Side-chain replacements in a minibinder directed at GreA

The target is GreA from the Microgenomates group, a bacterial transcription elongation factor; the sequence may represent only one domain of it.

Target sequence: MKKIIDLKFTKEGFENLRQELQNLTAKRPQVLTRMVAAREQGDLSENAGYHAAKEELARLDYRIRELKMFIKHSEIIKWSQSKTVKPGATVAVETEGQIRKFTIVGNLEADPLKNKISLISPLGAALLGKKVGQMAAVKIPDGQINYKIKTIK

The binder is a 92-residue minibinder.

Starting sequence: MTAKEILEKIKKSEEADYRYLIEALMIIEEAKKEGKITADYKEFRNTFKELKKLVEEKYKKSDENKERWENLYESFKELEKEFEEVEKEINQ

Co-folded model of the target and the binder:
Amino acid sequence: MKKIIDLKFTKEGFENLRQELQNLTAKRPQVLTRMVAAREQGDLSENAGYHAAKEELARLDYRIRELKMFIKHSEIIKWSQSKTVKPGATVAVETEGQIRKFTIVGNLEADPLKNKISLISPLGAALLGKKVGQMAAVKIPDGQINYKIKTIK
Amino acid sequence: MTAKEILEKIKKSEEADYRYLIEALMIIEEAKKEGKITADYKEFRNTFKELKKLVEEKYKKSDENKERWENLYESFKELEKEFEEVEKEINQ
Repeated sequence: MKKIIDLKFTKEGFENLRQELQNLTAKRPQVLTRMVAAREQGDLSENAGYHAAKEELARLDYRIRELKMFIKHSEIIKWSQSKTVKPGATVAVETEGQIRKFTIVGNLEADPLKNKISLISPLGAALLGKKVGQMAAVKIPDGQINYKIKTIK
Repeated sequence: MTAKEILEKIKKSEEADYRYLIEALMIIEEAKKEGKITADYKEFRNTFKELKKLVEEKYKKSDENKERWENLYESFKELEKEFEEVEKEINQ
């Protein structure tokens, strides 16, 4: 059977999905209890507490379903020491005298605040396949930015 | 995220969001379970055709990003087969 979706997550990213699923599943009874209690107060058409709880339950159930699908269809990126940048690598690069580290991850795990860049982003794609000492060029409107690869871990 | 929102992201040449592939699987599974094609299914299906066309265009136009778009385009092709199979099975 051919895999329809190839969702790539690091081991850390996959564990984060599982933790979120566990947390939301544990939270669901509390939301349901609030909705039931609000419903028992009477007039449902004008009950803002009931409608708010109903909407929260719907969002929770949708996210739970979404997480189950991510987990079911995910592929864990197996990173091992390599001379070339591959998915899962943490790459230190130098540009304009500054060192920055990025972890190459799947598109759904990308997070600029944690220096996780998508393997399909301009920078991620430019880094893939490169070796220490090589340059990766990323095009910008005014030219390009060059990154020199310092380490691959 | 709605199919329209995903379409707008792809039009802007932003990163493709695999969440729409998950949405497609959810709606296919729902159609199989209930044995019927809903209005929501039809709306998503039409938007999916537009998304596939846009991804194909980006794949063909990409010189340095071709591998990036290829995996996505292949996923769209496989999902289109699943849509067609479900529709054939239900509408027979």

The target site comprises a helical face from Tyr62 to His73, the loop from Ile4 to Leu7, and further patches around Asn107, Ile120 and Lys139. All structures and outcomes described here are computed, and none was measured in an assay. Each design is compared with the best so far, the incumbent. The first incumbent is the starting sequence, which has no reliably modelled position on the target.

1. M26E/R68I ranks worse than the starting sequence and is discarded. It puts a charge in the binder's second helix and removes one from the fourth. Neither sequence docks convincingly, so no contacts are available to explain the difference.

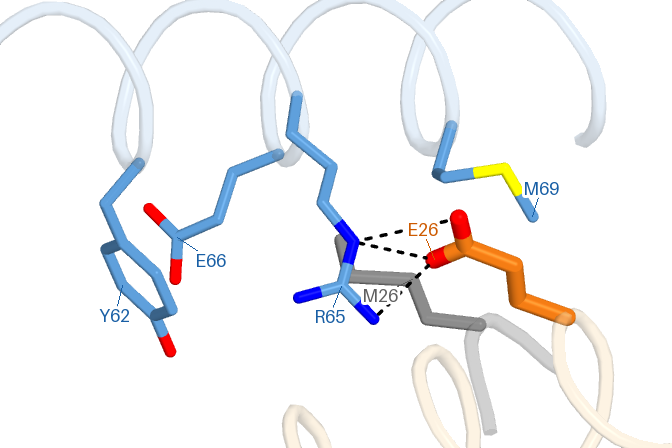
M26E beside target Tyr62, Arg65, Glu66 and Met69, with the old side chain gray, the new one orange and target residues blue. Each close-up shows one of several predicted models, with close polar atoms joined by dashes; a bond that most other predictions lack is treated as absent in the text.

2. I22V/R68L also underperforms in silico. Binder position 22 loses a methyl group and position 68 again becomes hydrophobic. The binding mode remains undefined, leaving the cause unknown, and the starting sequence stays.

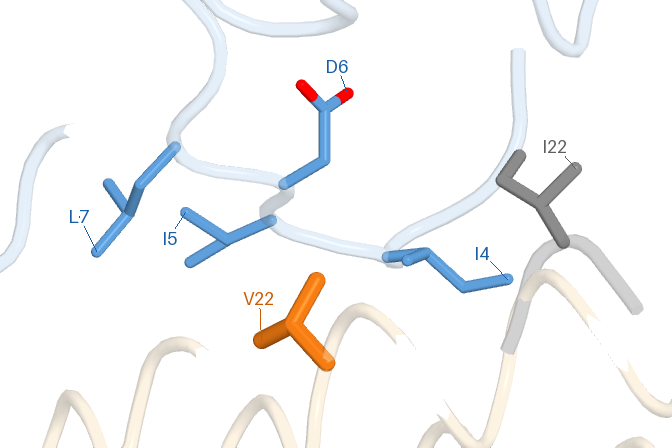
I22V with target Ile4, Ile5, Asp6 and Leu7.

3. N71Q/E82L is predicted to be advantageous and becomes the incumbent. A credible complex now appears, in which binder Leu82 packs against target Ile4, while Gln71 has no consistent partner. Leucine plausibly suits this hydrophobic neighbour better than a carboxylate does, although the two replacements cannot be credited separately.

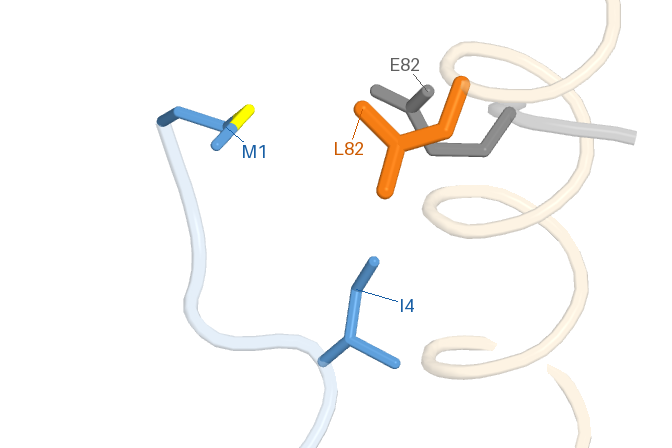
E82L with target Met1 and Ile4.

4. With E29M, predicted binding is reduced, and the incumbent stands. Binder Glu29 lies against target Met69 and Lys72 and forms a salt bridge with the lysine. Methionine offers a flexible chain but no charge, and the model no longer settles on a position. Since this is the only replacement, the result suggests that the acidic group helps to locate the second helix.

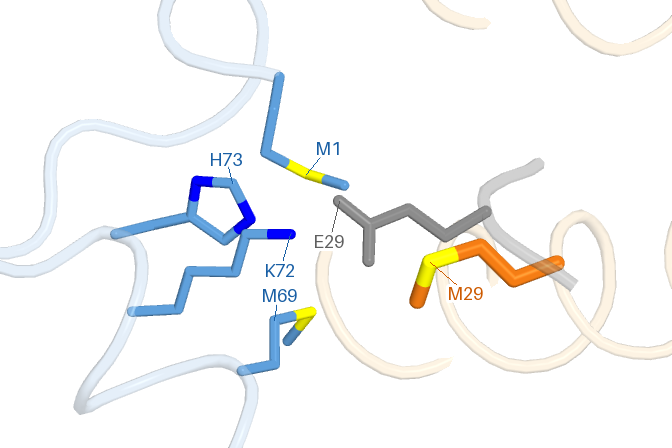
E29M with target Met69, Lys72 and His73.

5. The predicted effect of L25Q/M26P is strongly negative, and the pair is dropped. In the incumbent, Leu25 rests on target Ile4, Met69 and His73, and Met26 on Tyr62, Arg65 and Met69. The new design has no dependable placement. Glutamine brings a polar amide to a largely hydrophobic patch and proline tends to disrupt a helix, so either could be responsible.

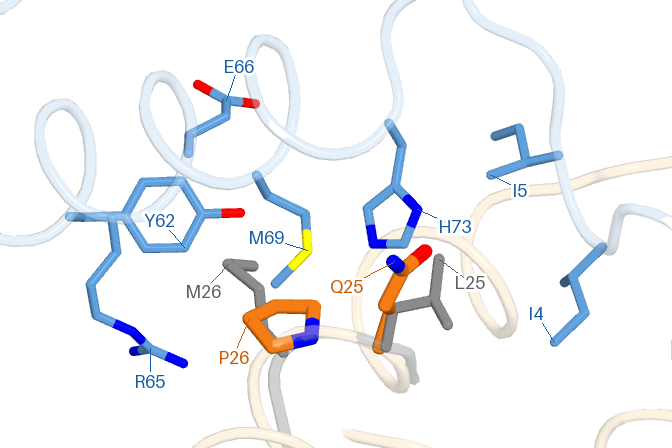
L25Q/M26P with target Ile4, Tyr62, Arg65, Met69 and His73.

6. L25I/E29K ranks far worse and is set aside. The docking is again uncertain. A lysine at binder position 29 would face target Lys72, turning attraction into repulsion, which agrees with design 4. The β-branched isoleucine may also fit poorly where Leu25 meets target Met69 and His73.

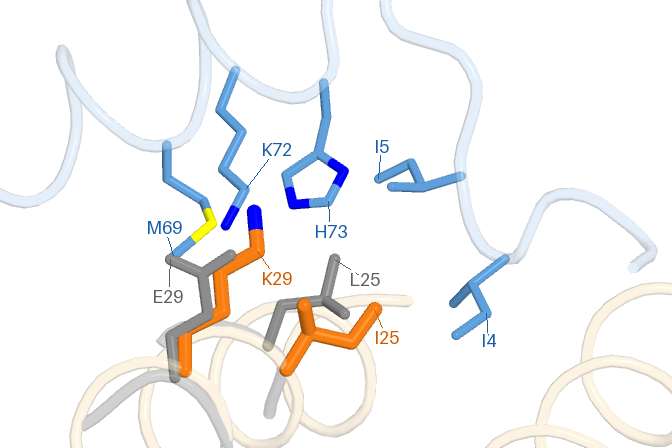
L25I/E29K with target Ile4, Met69, Lys72 and His73.

7. D17A/S75N outperforms the incumbent in silico and succeeds it. Binder position 17 has no persistent target contact in either form, and Asn75 only grazes target Ile4, whose backbone was hydrogen-bonded to Ser75. These local contacts do not explain the gain. Elsewhere, binder Glu14 and Glu15 reach target Ile120 and Leu108 respectively, Arg19 approaches the like-charged target Arg63, and Glu74 and Glu78 leave target Lys2. The binder appears to have shifted its seat.

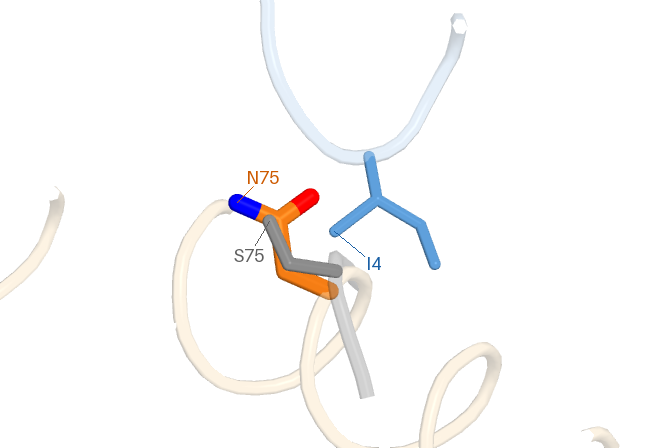
S75N beside target Ile4.

8. Predicted binding is greatly improved by E78S, which is carried forward. Binder Glu78 merely packs against target Ile4, whereas serine keeps that contact and adds a hydrogen bond to its backbone. The short side chain probably lets the fourth helix sit closer to this loop. Binder Tyr18 also leaves target Ile120 to pack on Asp6 and hydrogen-bond to its backbone, and Glu14 takes over from Glu15 at target Leu108.

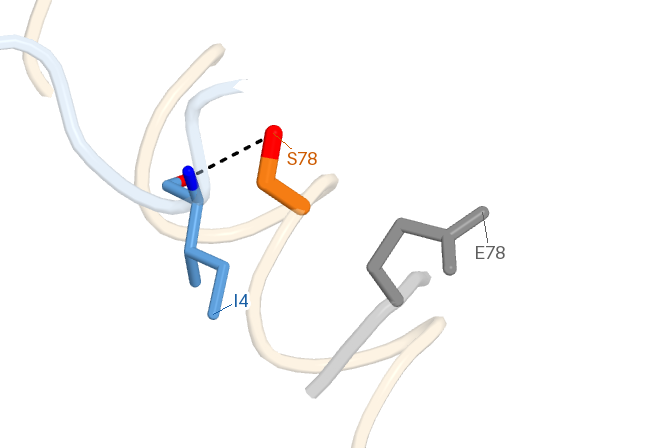
E78S beside target Ile4.

9. L25M/D63E is predicted to be highly damaging and is not retained. Binder Leu25 touches target Ile4, Ile5 and His73; methionine keeps Ile5 but trades the others for Met69. In the binder's loop, Asp63 forms a salt bridge with target Lys139 that the longer glutamate does not reproduce. Binder Glu14 also loses target Leu108 and Ile120. Preserving chemical class evidently does not guarantee the same geometry.

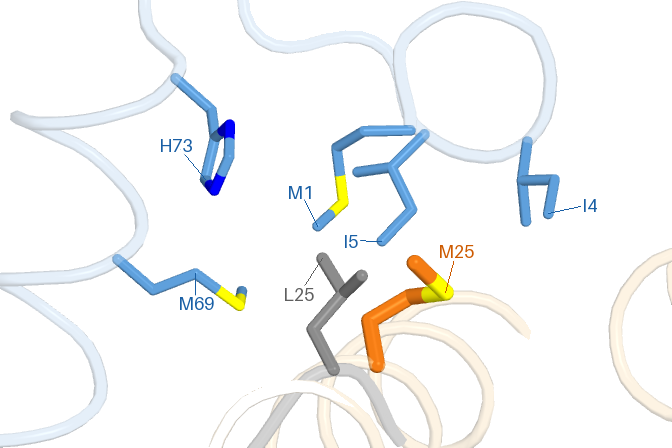
L25M with target Ile4, Ile5, Met69 and His73.

10. E14V/E15Y underperforms by a wide margin in silico, so the incumbent remains. Binder Glu14 spans target Leu108 and Ile120, but valine reaches only Ile120. Tyr15 packs against target Asn107, where Glu15 just brushed Leu108. Meanwhile, binder Tyr18 loses its hydrogen bond to target Asp6 and its packing on Asp6 and Phe70, which may outweigh the new contact.

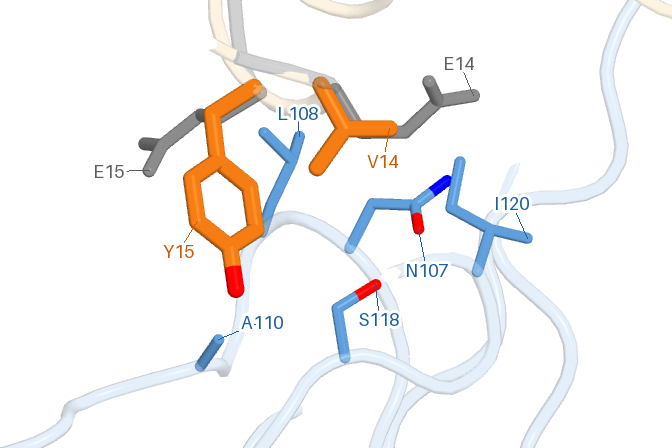
E14V/E15Y with target Asn107, Leu108 and Ile120.

11. Q71N/N75S, which restores two starting residues, ranks far worse and is abandoned. In the incumbent, Gln71 now hydrogen-bonds to target Asp6 and Asn107, while Asn75 packs on Ile5 and bonds to the Asp6 backbone. Asn71, one methylene shorter, makes no lasting contact, and Ser75 returns to the Ile4 backbone. Binder Tyr18 loses its bond to Asp6 too. The longer side chains seem to support a shared polar network around that residue.

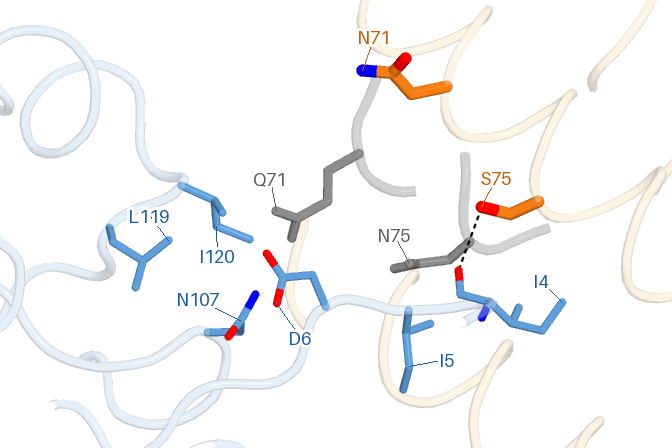
Q71N/N75S with target Ile4, Ile5, Asp6 and Asn107.

12. For L25M/E67Q, predicted binding is sharply reduced, and neither replacement is kept. Binder Met25 again exchanges target Ile4 for Met69, this time retaining Ile5 and His73. Gln67 lacks the contact that Glu67 makes with target Ala125, and binder Tyr18 parts from target Asp6. Both designs containing Met25 fare poorly, hinting that leucine's shape is preferred, though neither isolates it.

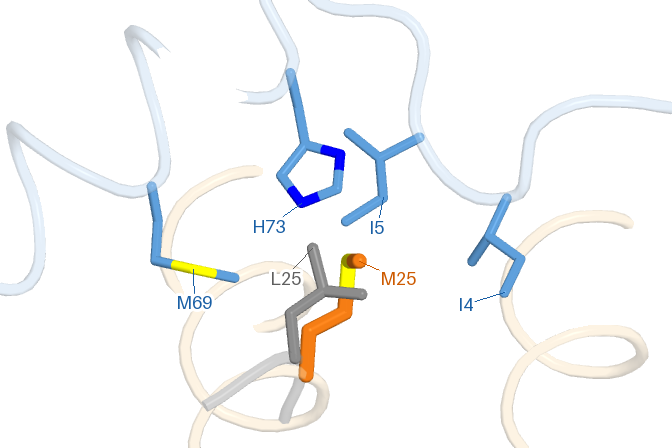
L25M with target Ile4, Ile5, Met69 and His73.

13. E29D/L79G has a large negative predicted effect and is rejected. Binder Asp29 preserves both the packing on target Met69 and the salt bridge with Lys72. Gly79, however, gives up Leu79's packing on target Ile5 and scarcely reaches Ile4, while binder Tyr18 slips off target Asp6 and Phe70. Glycine, which removes a hydrophobic side chain and destabilises helices, is the likelier cause.

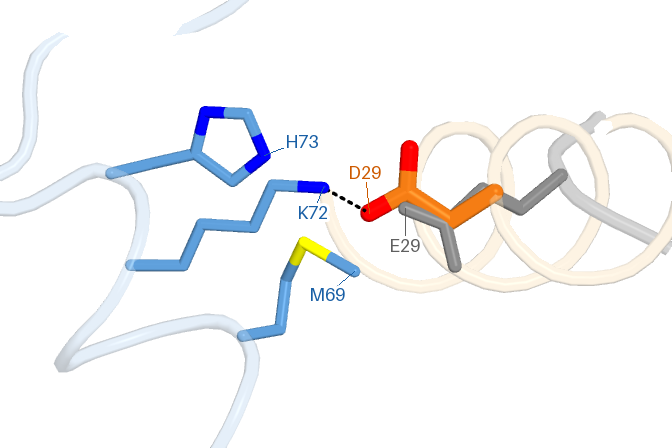
E29D with target Met69, Lys72 and His73.

14. E64Y/E67A ranks better and becomes the incumbent. Glu64, in a binder loop, has no stable partner, whereas Tyr64 lies against target Lys139, Ile140 and Pro141. An aromatic ring is well suited to covering these nonpolar groups, including the lysine's aliphatic stem. Ala67 only skims target Ile120 and Ala125, giving up firmer packing on Ala125, but binder Arg68 now rests on Ile120. The tyrosine is the more evident source of the gain, although alanine may make room for it or for Arg68.

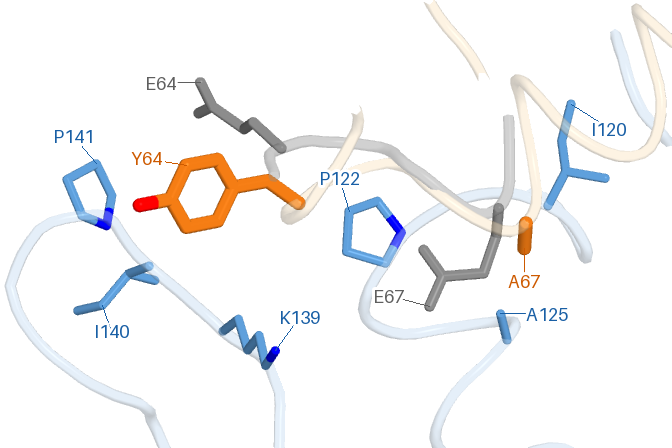
E64Y/E67A with target Ile120, Ala125, Lys139, Ile140 and Pro141.

15. E14F/M26G is predicted to be severely damaging and goes no further. The binder can no longer be placed with confidence. Glycine strips away Met26's packing on target Tyr62, Arg65 and Met69, and phenylalanine may fit badly where Glu14 meets target Leu108 and Ile120. Their contributions cannot be separated.

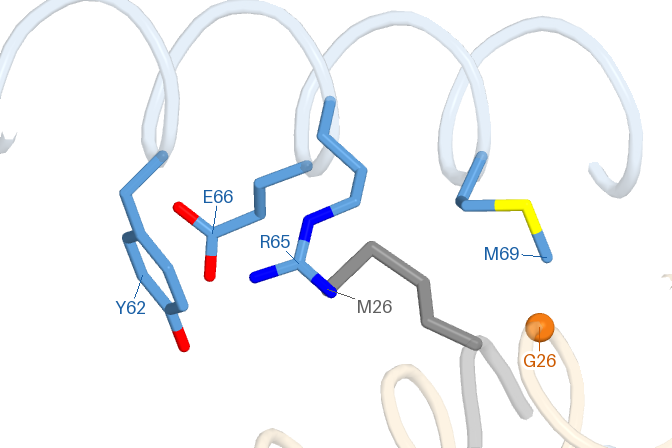
M26G with target Tyr62, Arg65, Glu66 and Met69.

16. E14T alone greatly reduces predicted binding, leaving the incumbent in place. Threonine touches target Asn107 instead of Leu108 and Ile120. Binder Tyr18 loses its hydrogen bond to target Asp6 and its contact with Phe70, and binder Ile22 leaves target Glu66. Together with the valine and phenylalanine designs, this suggests that position 14 benefits from glutamate's slender, flexible reach, which hydrophobicity alone does not replace.

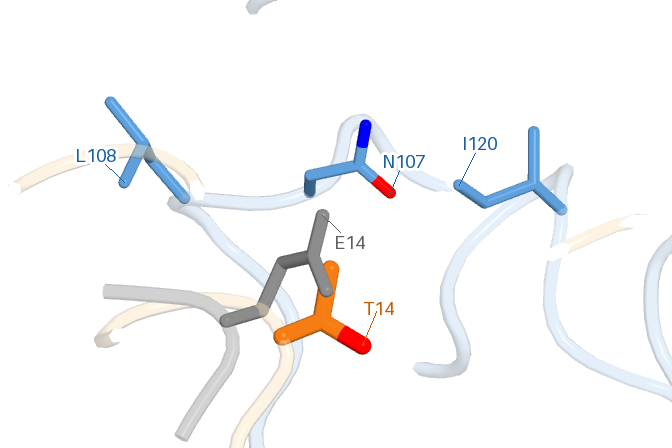
E14T with target Asn107, Leu108 and Ile120.

17. E15H/M26Q ranks much worse and is discarded. No reliable complex is obtained. Binder Glu15 has only a glancing contact with target Leu108, so suspicion falls mainly on the loss of Met26. Glutamine is similar in length, but its amide is probably a poor partner for target Tyr62 and Met69.

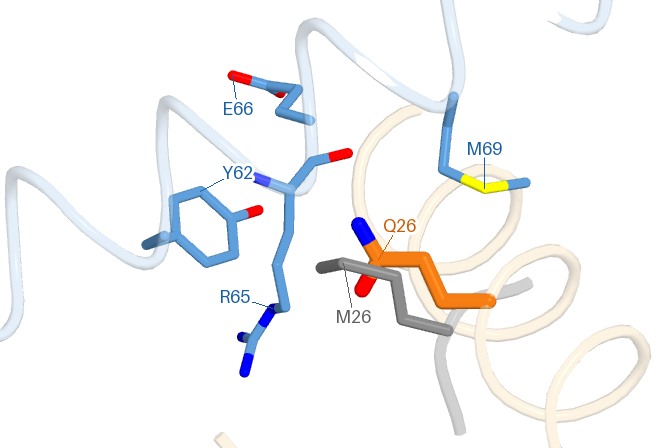
M26Q with target Tyr62, Arg65, Glu66 and Met69.

18. In silico, I22V/E23L underperforms heavily and is not adopted. Its position on the target is unresolved. Binder Ile22 nestles against target Glu66, Met69 and Phe70, whereas Glu23 hardly meets Tyr62. The smaller valine could leave a gap in the middle of the interface, but a penalty from exposing leucine at position 23 is also possible.

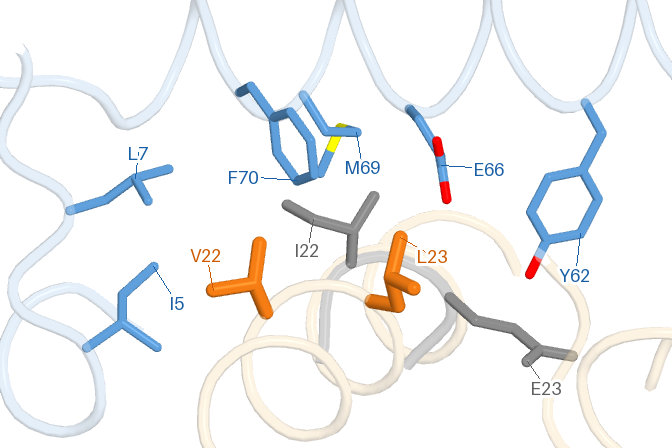
I22V/E23L with target Tyr62, Glu66, Met69 and Phe70.

The best design overall is design 14, which carries D17A/E64Y/E67A/N71Q/S75N/E78S/E82L. It ranks far better than the starting sequence, and its interface is predicted with confidence.

Final sequence: MTAKEILEKIKKSEEAAYRYLIEALMIIEEAKKEGKITADYKEFRNTFKELKKLVEEKYKKSDYNKARWEQLYENFKSLEKLFEEVEKEINQ

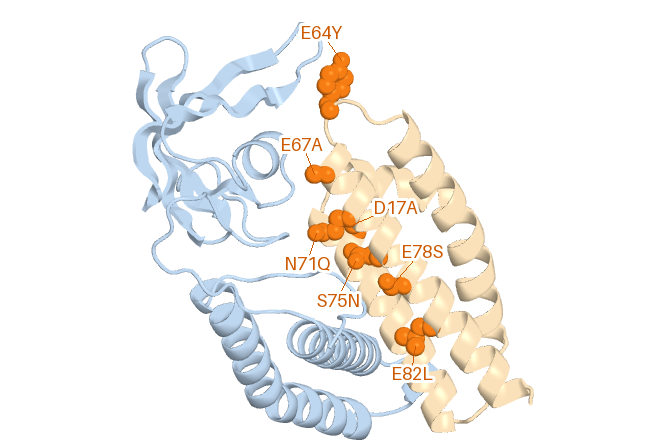
The final complex, with the target pale blue, the binder pale orange and side chains that differ from the start as orange spheres.

The predictions favor a binder that covers the target's helical face with closely fitting hydrophobic side chains: Ile22 on target Met69 and Phe70, Leu25 on Ile4 and His73, and Met26 on Tyr62, Arg65 and Met69. Acidic binder position 29 pairs with target Lys72, and Arg19 with target Glu66, despite the nearby Arg63. Binder Tyr18 links target Phe70 to the Asp6 loop and Asn107, while Glu14 reaches target Leu108 and Ile120.

Along the target's N-terminal loop, the models favor polar side chains of the appropriate length, with binder Gln71 bonding to target Asn107, Asn75 to the Asp6 backbone and Ser78 to the Ile4 backbone. Binder Leu79 and Leu82 cover target Ile5 and Ile4. At the edge of the site, an aromatic residue at binder position 64 covers target Lys139 to Pro141, and Arg68 lies on target Ile120.

The computed outcomes argue against removing or reversing the charge at binder position 29, placing a short β-branched residue at 14, or displacing Tyr18. With less certainty, because the replacements came in pairs, they also disfavor reshaping positions 22 and 25, polar or helix-breaking residues at 26, shorter side chains at 71 and 75, and glycine at 79.